The surface this binder covers on its target, the bacterial UPF0102 protein A2Z77_06675, centers on a helical stretch where charged side chains give way to nonpolar ones and threonines. Around it lie a loop bearing an arginine and a histidine, a tryptophan on a strand, and a loop near the end of the chain that offers a valine. All structures and binding outcomes here are a model's predictions, and none was measured in an experiment.

The target's sequence is: MNRQEVGKLGEKLAQKFLKKRGYRIRETGFRCRHGEIDIIAQKKDCLVFVEVRTKSNLNFGTPEESITQAKKEKLIASALTYTTTHQDLPSLWRIDVVAIELDDKGKTKRIELIENAVEQVSRSDC

The starting design, a minibinder of 73 residues, is: SLSQQEHAAIFQKLAGLFMNGLYENGIRFANDYARKNGLKLASSREELREFILRFADRHGFKETRAYRLFMAQ

Computed backbone of the complex, before any changes:
Amino acid sequence: MNRQEVGKLGEKLAQKFLKKRGYRIRETGFRCRHGEIDIIAQKKDCLVFVEVRTKSNLNFGTPEESITQAKKEKLIASALTYTTTHQDLPSLWRIDVVAIELDDKGKTKRIELIENAVEQVSRSDC
Amino acid sequence: SLSQQEHAAIFQKLAGLFMNGLYENGIRFANDYARKNGLKLASSREELREFILRFADRHGFKETRAYRLFMAQ
């Protein structure tokens, strides 16, 4: 599989994984002038912005280890944009990472949820 | 009075409104807080910016990525 196919598979796997864990998917593929968010979901009274990281070769590190400071800032800016331009949202939000490792045949080796993976302000009860 | 988490939510809203050019909405939101807390009202983009700076300093948000994003505006 090429990188685009790996990414699309990862996003589908992440949505299924999140739904099984009590997340409700609100939107996918949100884009704004500051960046993009793969999945916007809700769990209980918490709005959750999800970055999906998928790797099929660990020679370049684990999926979660490749998130740059610049990407973290784009995620926060995009989340702030979403929360200030949309109505009827929970007051608390966080950024989670779903880390996915695939084998050579595209079969899932690991899916891991890393809650509150991108710190932006004081921690919340979210 | 308000918790640190509640102040964080207020700061994030102010920063988001400012960075997206929604200055009149930001002024109204800031002034609702200001009236409830006996603070000086903002009436311009520049006064809103100063309100947000003081808010971040007072409540401890100057070391956050949200503050850095706000300052880049």
């Amino acid at each position: 599989m090429n990188r685009q196919e790996v990414g699309k598979l990862g996003e589908k796997l992440a949505q299924k994984f999140l739904k099984k864990r009590g997340y409700r998917i609100r939107e996918t593929g949100f884009r704004c002038r500051h960046g993009e968010i793969d999945i916007i979901a809700q769990k209980k009274d918490c709005l959750v912005f999800v970055e999906v990281r998928t790797k099929s070769n660990l020679n370049f590190g684990t999926p979660e280890e490749s998130i740059t400071q610049a990407k973290k800032e784009k995620l926060i800016a995009s989340a702030l944009t979403y929360t200030t331009t949309h109505q009827d949202l929970p007051s608390l939000w966080r950024i989670d990472v779903v880390a996915i490792e695939l084998d050579d045949k595209g079969k899932t080796k690991r899916i891991e949820l890393i809650e509150n993976a991108v710190e932006q302000v004081s921690r919340s009860d979210c | 009075s308000l918790s640190q988490q509640e102040h964080a939510a207020i700061f994030q809203k102010l920063a988001g409104l400012f960075m997206n050019g929604l200055y009149e909405n930001g002024i109204r939101f800031a002034n609702d807080y200001a009236r409830k807390n006996g603070l000086k009202l903002a009436s311009s983009r520049e006064e809103l910016r100063e309100f947000i700076l003081r808010f971040a300093d007072r409540h401890g948000f100057k070391e956050t990525r949200a503050y850095r994003l706000f300052m880049a505006q």

The binder meets the target through helix 1, helix 4 and the loop leading into helix 4. Each mutant is made from, and compared with, the working design, meaning the best so far.

What happens on changing phenylalanine 61 to methionine, in the binder's loop before helix 4? By the model, the mutant is far less likely to bind. Phe61 rests against the target's Val121, whereas with methionine the binder cannot be placed with confidence. Both side chains are hydrophobic, which suggests that the broad, rigid ring supplies a fit that a flexible chain cannot.

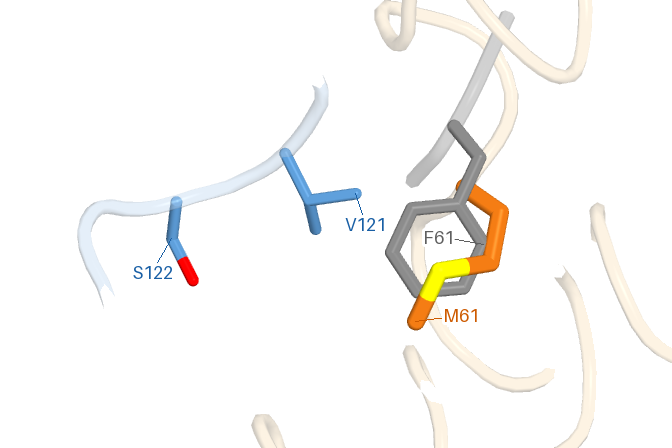
Phenylalanine 61 to methionine, with the old side chain in gray, the new one in orange, and the target's Val121 and Ser122 in blue. Here and below, any dashes link polar atoms that lie close in one sampled model; the text follows the consensus of the predictions, so the two can differ.

And what of changing phenylalanine 61 to glycine? Predicted binding is again far less likely, so Phe61 stays. Glycine has no side chain to lay against the target's Val121, and the modelled complex becomes uncertain. Extra freedom in the loop's backbone may add to the cost of losing the ring.

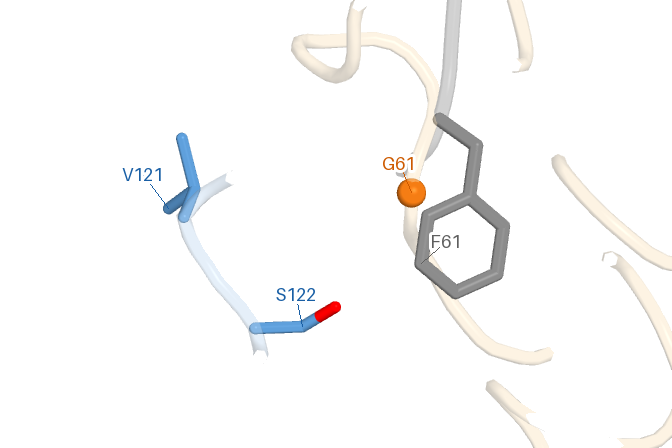
Phenylalanine 61 to glycine, beside the target's Val121 and Ser122.

How does the binder respond to changing leucine 17 to tyrosine, in helix 1? The model finds it far more likely to bind, and this mutant becomes the working design. Leucine and tyrosine both lie against the target's Thr84, so the contacts alone do not explain the gain. Possibly the ring covers more of the threonine, whose partly polar character could suit tyrosine.

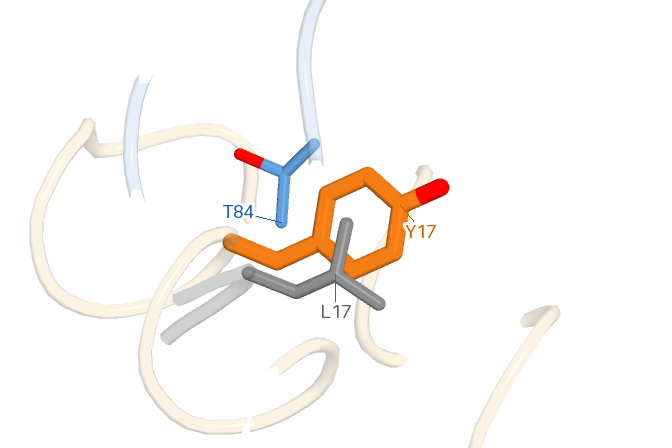
Leucine 17 to tyrosine, next to the target's Thr84.

What follows from changing alanine 66 to leucine, in helix 4? This mutant is less likely to bind, by the model, and alanine is kept. Ala66 only grazes the target's Leu80 and Val121, while Leu66 presses against Gln120 and Val121 and forms a hydrogen bond with Gln120, backbone to backbone.

Elsewhere, the binder's Gln12, Lys13 and Arg65 gain hydrogen bonds, but Gln12 loses its packing against the target's Leu80, and the binder's Met19 comes away from His34 and Ala77. The larger side chain may shift the binder, trading useful packing for polar contacts that do not repay it.

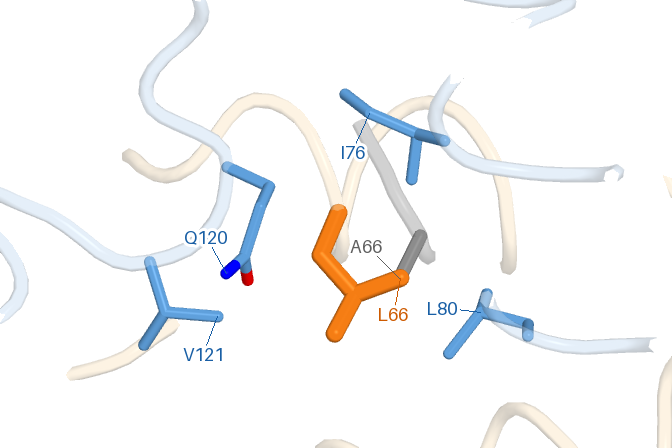
Alanine 66 to leucine, among the target's Ile76, Leu80, Gln120 and Val121.

Back in helix 1, what is the effect of changing asparagine 20 to histidine? Binding becomes far less likely in the prediction, and the substitution is dropped. Asn20 hydrogen-bonds to the target's His34 and Thr81 and also nestles against that threonine. With histidine, no reliable arrangement of the complex emerges. Histidine can form hydrogen bonds too, but its bulkier ring probably cannot reproduce the geometry of the small amide.

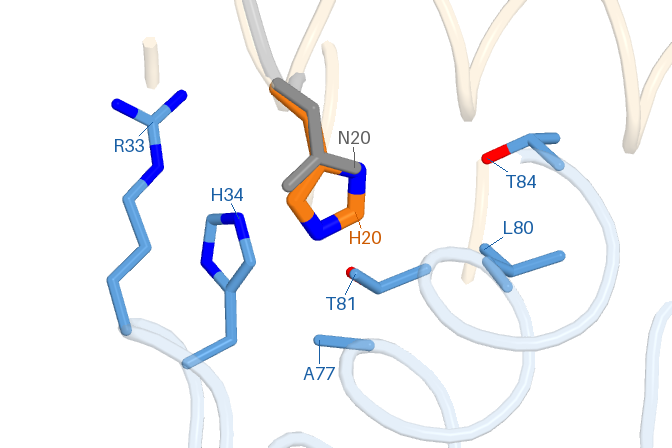
Asparagine 20 to histidine, overlaid on the working design's pose near the target's Arg33, His34 and Thr81.

Does changing arginine 68 to lysine, in helix 4, make a difference? It does: the model rates the mutant far less likely to bind, so Arg68 remains. In the working design Arg68 merely brushes the target's Glu73, though the two form a salt bridge in the starting design. Lys68 finds no lasting partner on the target. Arginine's longer reach and broad charged tip may matter, but so light a contact does not fully explain so large a loss.

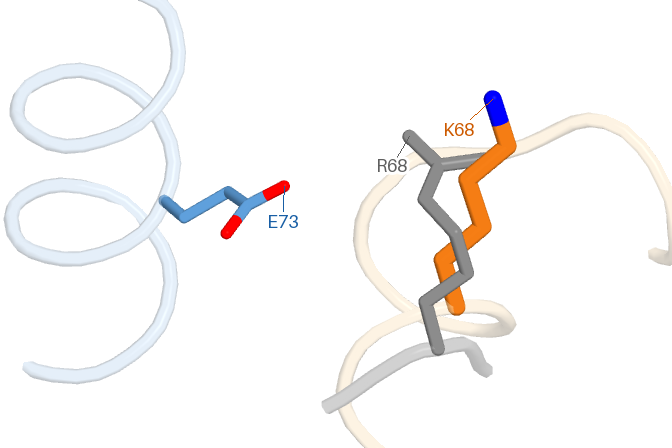
Arginine 68 to lysine, shown with the target's Glu73.

What comes of changing methionine 19 to serine, in helix 1? The result is far less likely to bind, by the model, and is set aside. Met19 lays its side chain against the target's His34 and Ala77 and makes a backbone hydrogen bond to Arg33, whereas Ser19 scarcely reaches Arg33. The binder's Leu22 and Arg65 pick up new contacts, but packing against the target's Lys72, Ala77 and Leu80 is lost elsewhere. A short polar side chain seems unable to fill methionine's place, and the interface rearranges.

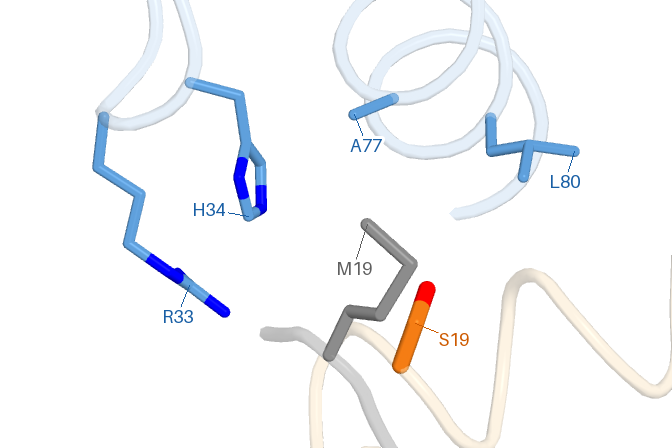
Methionine 19 to serine, beside the target's Arg33, His34, Ala77 and Leu80.

How about changing methionine 19 to asparagine, which is somewhat larger than serine? This mutant is also predicted to be far less likely to bind, and methionine stays. Where Met19 sat against the target's His34 and Ala77, there is now no dependable structure to inspect. Asparagine is probably too short and too polar to replace that packing.

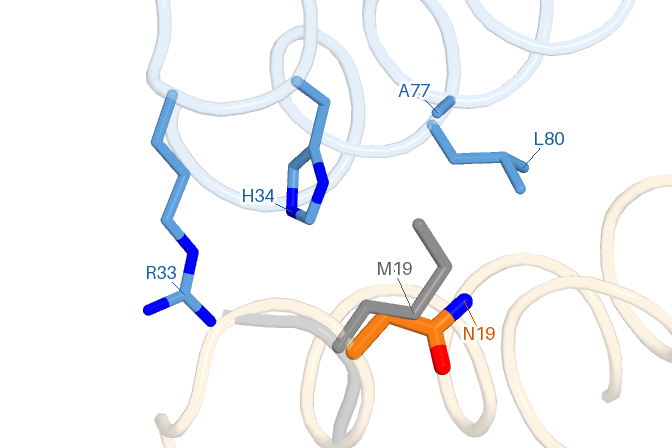
Methionine 19 to asparagine, overlaid on the working design's pose by the target's Arg33, His34, Ala77 and Leu80.

Earlier in helix 1, what does changing alanine 8 to isoleucine do? It makes binding far less likely, according to the model, and is not carried forward. Ala8 sits against the target's Val121, but with isoleucine the binder's position is in doubt. Isoleucine branches at the first carbon of its side chain, and that bulk close to the helix backbone may fit poorly here.

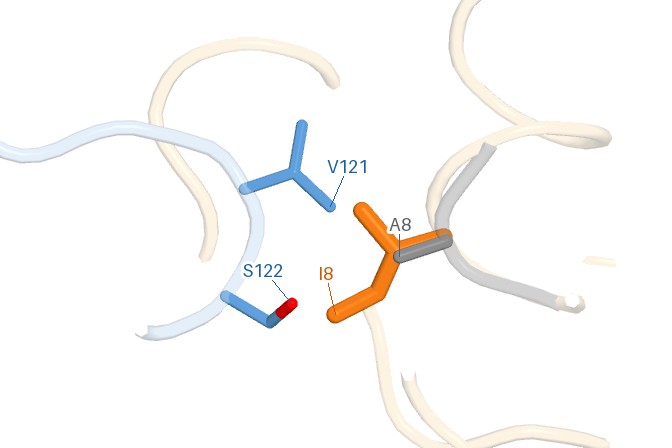
Alanine 8 to isoleucine, overlaid on the working design's pose near the target's Val121 and Ser122.

Where does changing methionine 19 to valine, a nonpolar replacement, leave the binder? It is far less likely to bind, by the model, and the working design stands. Val19 keeps the backbone hydrogen bond to the target's Arg33 but loses the packing against His34 and Ala77, and the binder's Gln12 parts from the target's Leu80. Being hydrophobic is apparently not enough without methionine's reach.

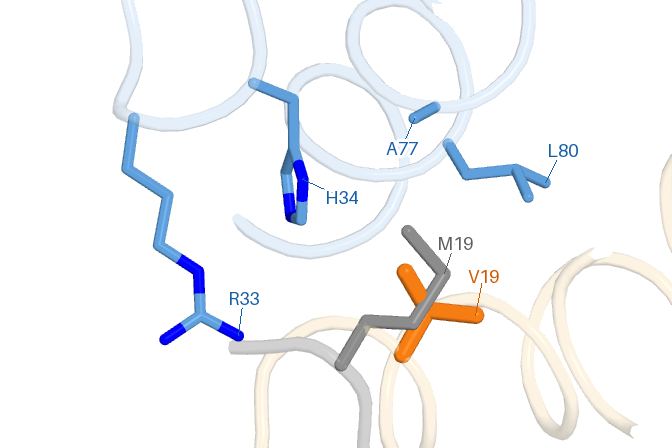
Methionine 19 to valine, with the target's Arg33, His34, Ala77 and Leu80.

What is the outcome of changing glutamine 12 to alanine, also in helix 1? The predicted likelihood of binding falls sharply, so Gln12 is retained. Glutamine lies against the target's Leu80, Trp93 and Val121 and hydrogen-bonds to Trp93, while the alanine mutant has no clearly defined place on the target. Alanine suits helices well, but its methyl group is presumably too small to span this patch.

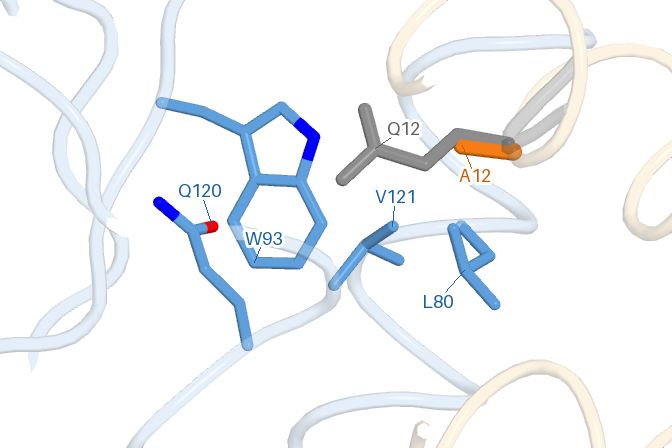
Glutamine 12 to alanine, overlaid on the working design's pose among the target's Leu80, Trp93, Gln120 and Val121.

One turn along the helix, what happens on changing glycine 16 to isoleucine? The model judges this mutant far less likely to bind, and glycine is kept. Gly16 makes only glancing contact with the target's Leu80 and Thr84, and with isoleucine the prediction settles on no trustworthy complex. Light contact need not mean spare room: the helix may pass too close to the target here to admit a bulky side chain.

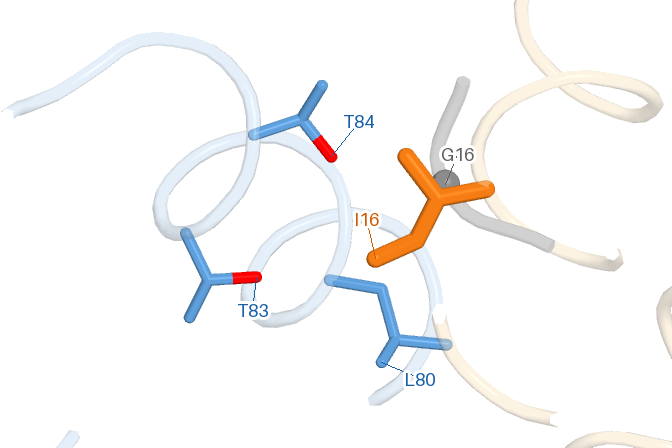
Glycine 16 to isoleucine, near the target's Leu80, Thr83 and Thr84.

What about changing methionine 19 to tryptophan, a large aromatic residue? Modelled binding is far less likely, and Met19 holds its place. Its packing against the target's His34 and Ala77 gives way to an uncertain complex. Taken with serine, asparagine and valine, this suggests a site that needs a long, slender, nonpolar side chain and cannot house a rigid double ring.

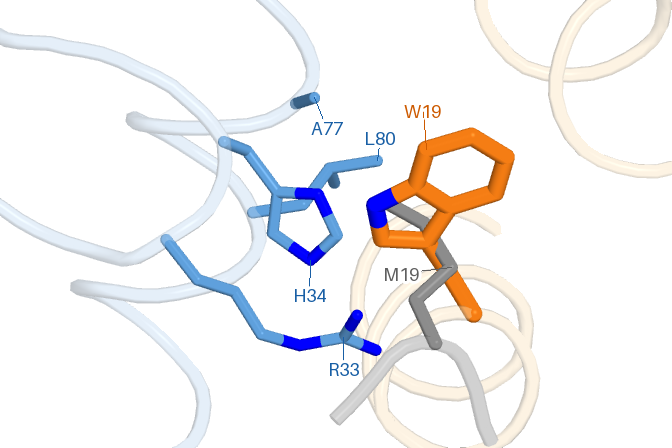
Methionine 19 to tryptophan, beside the target's Arg33, His34, Ala77 and Leu80.

How does the binder fare on changing alanine 8 to phenylalanine? It is more likely to bind, by the model, and Phe8 joins Tyr17 in the working design. Like alanine, Phe8 contacts the target's Val121. Meanwhile the binder's Gln12 and Thr64 lose touch with that valine, and Gln12 gives up its hydrogen bond to the target's Trp93. The ring may cover Val121 well enough to outweigh those losses, and unlike isoleucine it has no branch next to the backbone.

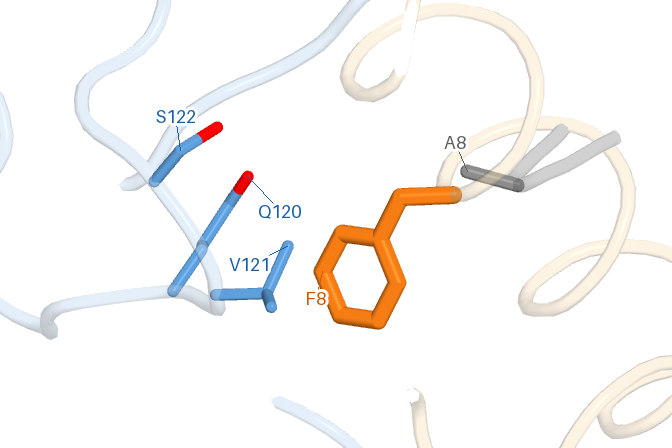
Alanine 8 to phenylalanine, next to the target's Gln120, Val121 and Ser122.

What if a charge in helix 4 is reversed by changing arginine 65 to glutamate? The mutant is about as likely to bind as before, by the model, and is not adopted. Arg65 hydrogen-bonds to the target's Gln69 and lies along Lys72, Glu73 and Ile76, with its positive charge near that of Lys72. Glu65 keeps the Gln69 bond and the Ile76 packing but brings a negative charge near Glu73, while the binder's Gln12 regains its bond to the target's Trp93. One repulsion seems to have been exchanged for another.

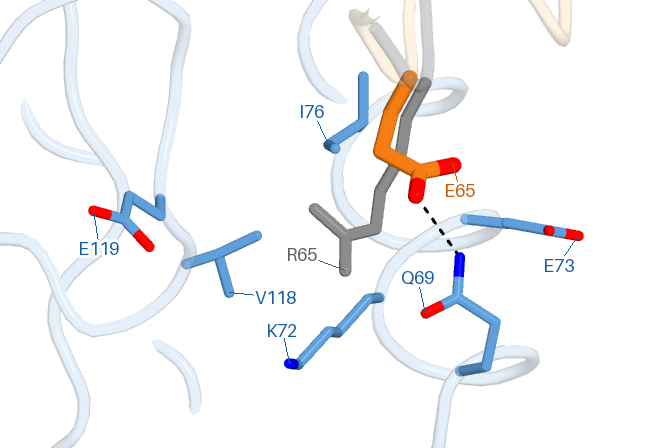
Arginine 65 to glutamate, among the target's Gln69, Lys72, Glu73 and Ile76.

And if the charge is removed by changing arginine 65 to isoleucine? The model makes this mutant more likely to bind, so Ile65 enters the working design. Isoleucine loses the hydrogen bond to the target's Gln69 but keeps the packing against Lys72, Glu73 and Ile76, with no like charges brought together. Lysine and glutamate have hydrocarbon stems beneath their charged tips, and a nonpolar residue can plausibly use that surface without repelling either.

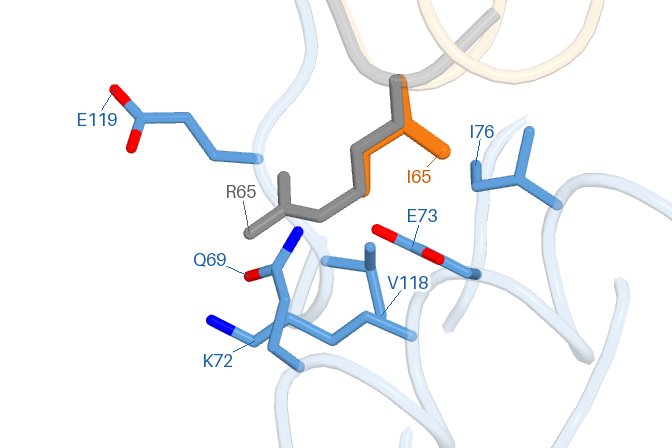
Arginine 65 to isoleucine, among the target's Gln69, Lys72, Glu73 and Ile76.

What results from changing glutamine 12 to leucine? The predicted chance of binding is essentially unchanged, and Gln12 stays. In the current working design glutamine rests against the target's Leu80 and Trp93 without a hydrogen bond, and leucine does the same. Set beside the alanine mutant, which was made from an earlier working design, this suggests that the side chain's size matters more than its amide.

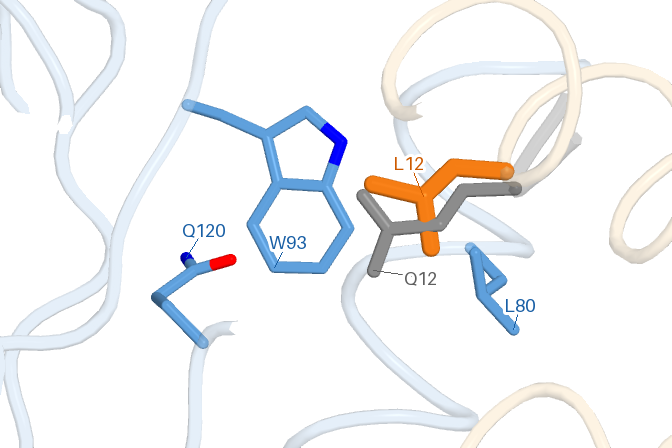
Glutamine 12 to leucine, near the target's Leu80, Trp93 and Gln120.

Does changing isoleucine 65 to leucine make a difference? By the model, the two are about equally likely to bind, so isoleucine remains. Leu65 still meets the target's Lys72 and Ile76, but it exchanges contact with Glu73 for packing and a backbone hydrogen bond at Glu119. The position appears to accept either shape of uncharged, hydrophobic side chain.

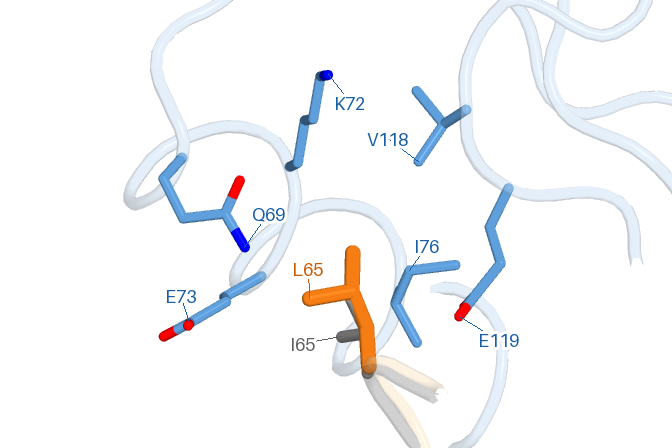
Isoleucine 65 to leucine, with the target's Lys72, Glu73, Ile76 and Glu119.

What is the effect of changing phenylalanine 8 to leucine? Binding is about as likely as before in the prediction, and Phe8 is kept. Both residues lean on the target's Val121, so an aromatic ring seems unnecessary. Leucine and isoleucine are the same size, and their contrasting outcomes here point to the position of the branch, although they were tried in different working designs.

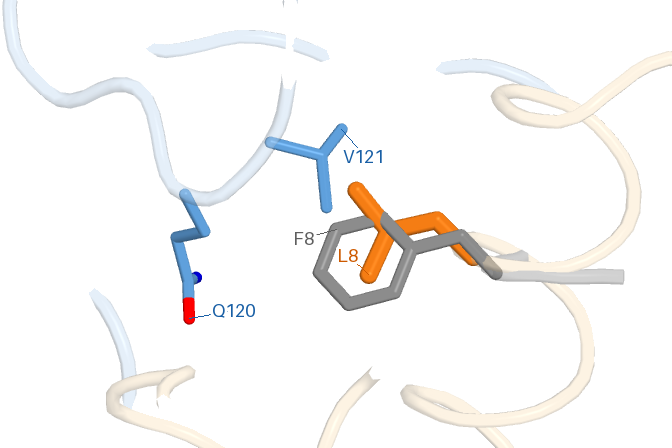
Phenylalanine 8 to leucine, beside the target's Gln120 and Val121.

The best design of the series combines alanine 8 to phenylalanine, leucine 17 to tyrosine and arginine 65 to isoleucine. By the model it is far more likely to bind than the starting design, and its interface is predicted with confidence.

Its sequence is: SLSQQEHFAIFQKLAGYFMNGLYENGIRFANDYARKNGLKLASSREELREFILRFADRHGFKETIAYRLFMAQ

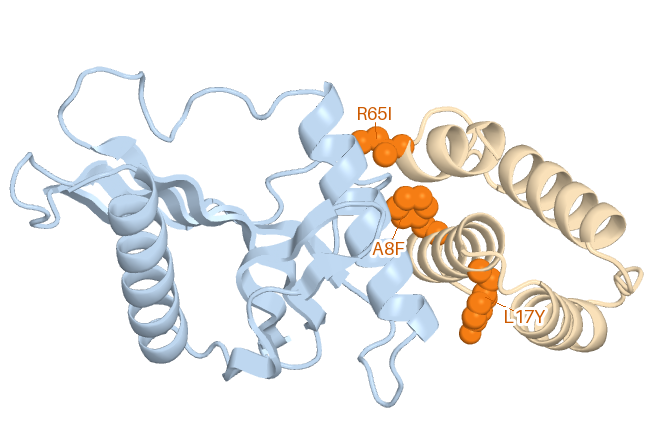
The whole final complex, with the target in pale blue, the binder in pale orange, and the side chains that differ from the start as orange spheres.

Against this target, the predictions favor a binder that covers the target's Val121 with well-shaped hydrophobic side chains: phenylalanine at binder position 61, and phenylalanine or leucine at position 8. Along helix 1 they favor glutamine or leucine at 12 to reach the target's Leu80 and Trp93, tyrosine at 17 against its Thr84, and methionine at 19 against its His34, Ala77 and Leu80. In helix 4, they prefer isoleucine or leucine at 65, over the target's Lys72 and Ile76. The binder's Leu69 also lies against the target's Ile76 and Ala77, though it was never varied. The favored polar residues are the binder's Asn20, which in the best design hydrogen-bonds to the target's Arg33, His34 and Thr81, and its Arg68, which forms a salt bridge with the target's Glu73.

The predictions count against isoleucine at binder positions 8 and 16, leucine at 66, and trimming position 12 to alanine or 61 to glycine. They also disfavor shorter or much bulkier replacements for Met19, and rank either charge at 65 below a nonpolar side chain. Even mild-looking exchanges, such as methionine for Phe61, histidine for Asn20 or lysine for Arg68, carry a large predicted cost, so at those positions the model appears to favor a particular shape as well as a type of chemistry.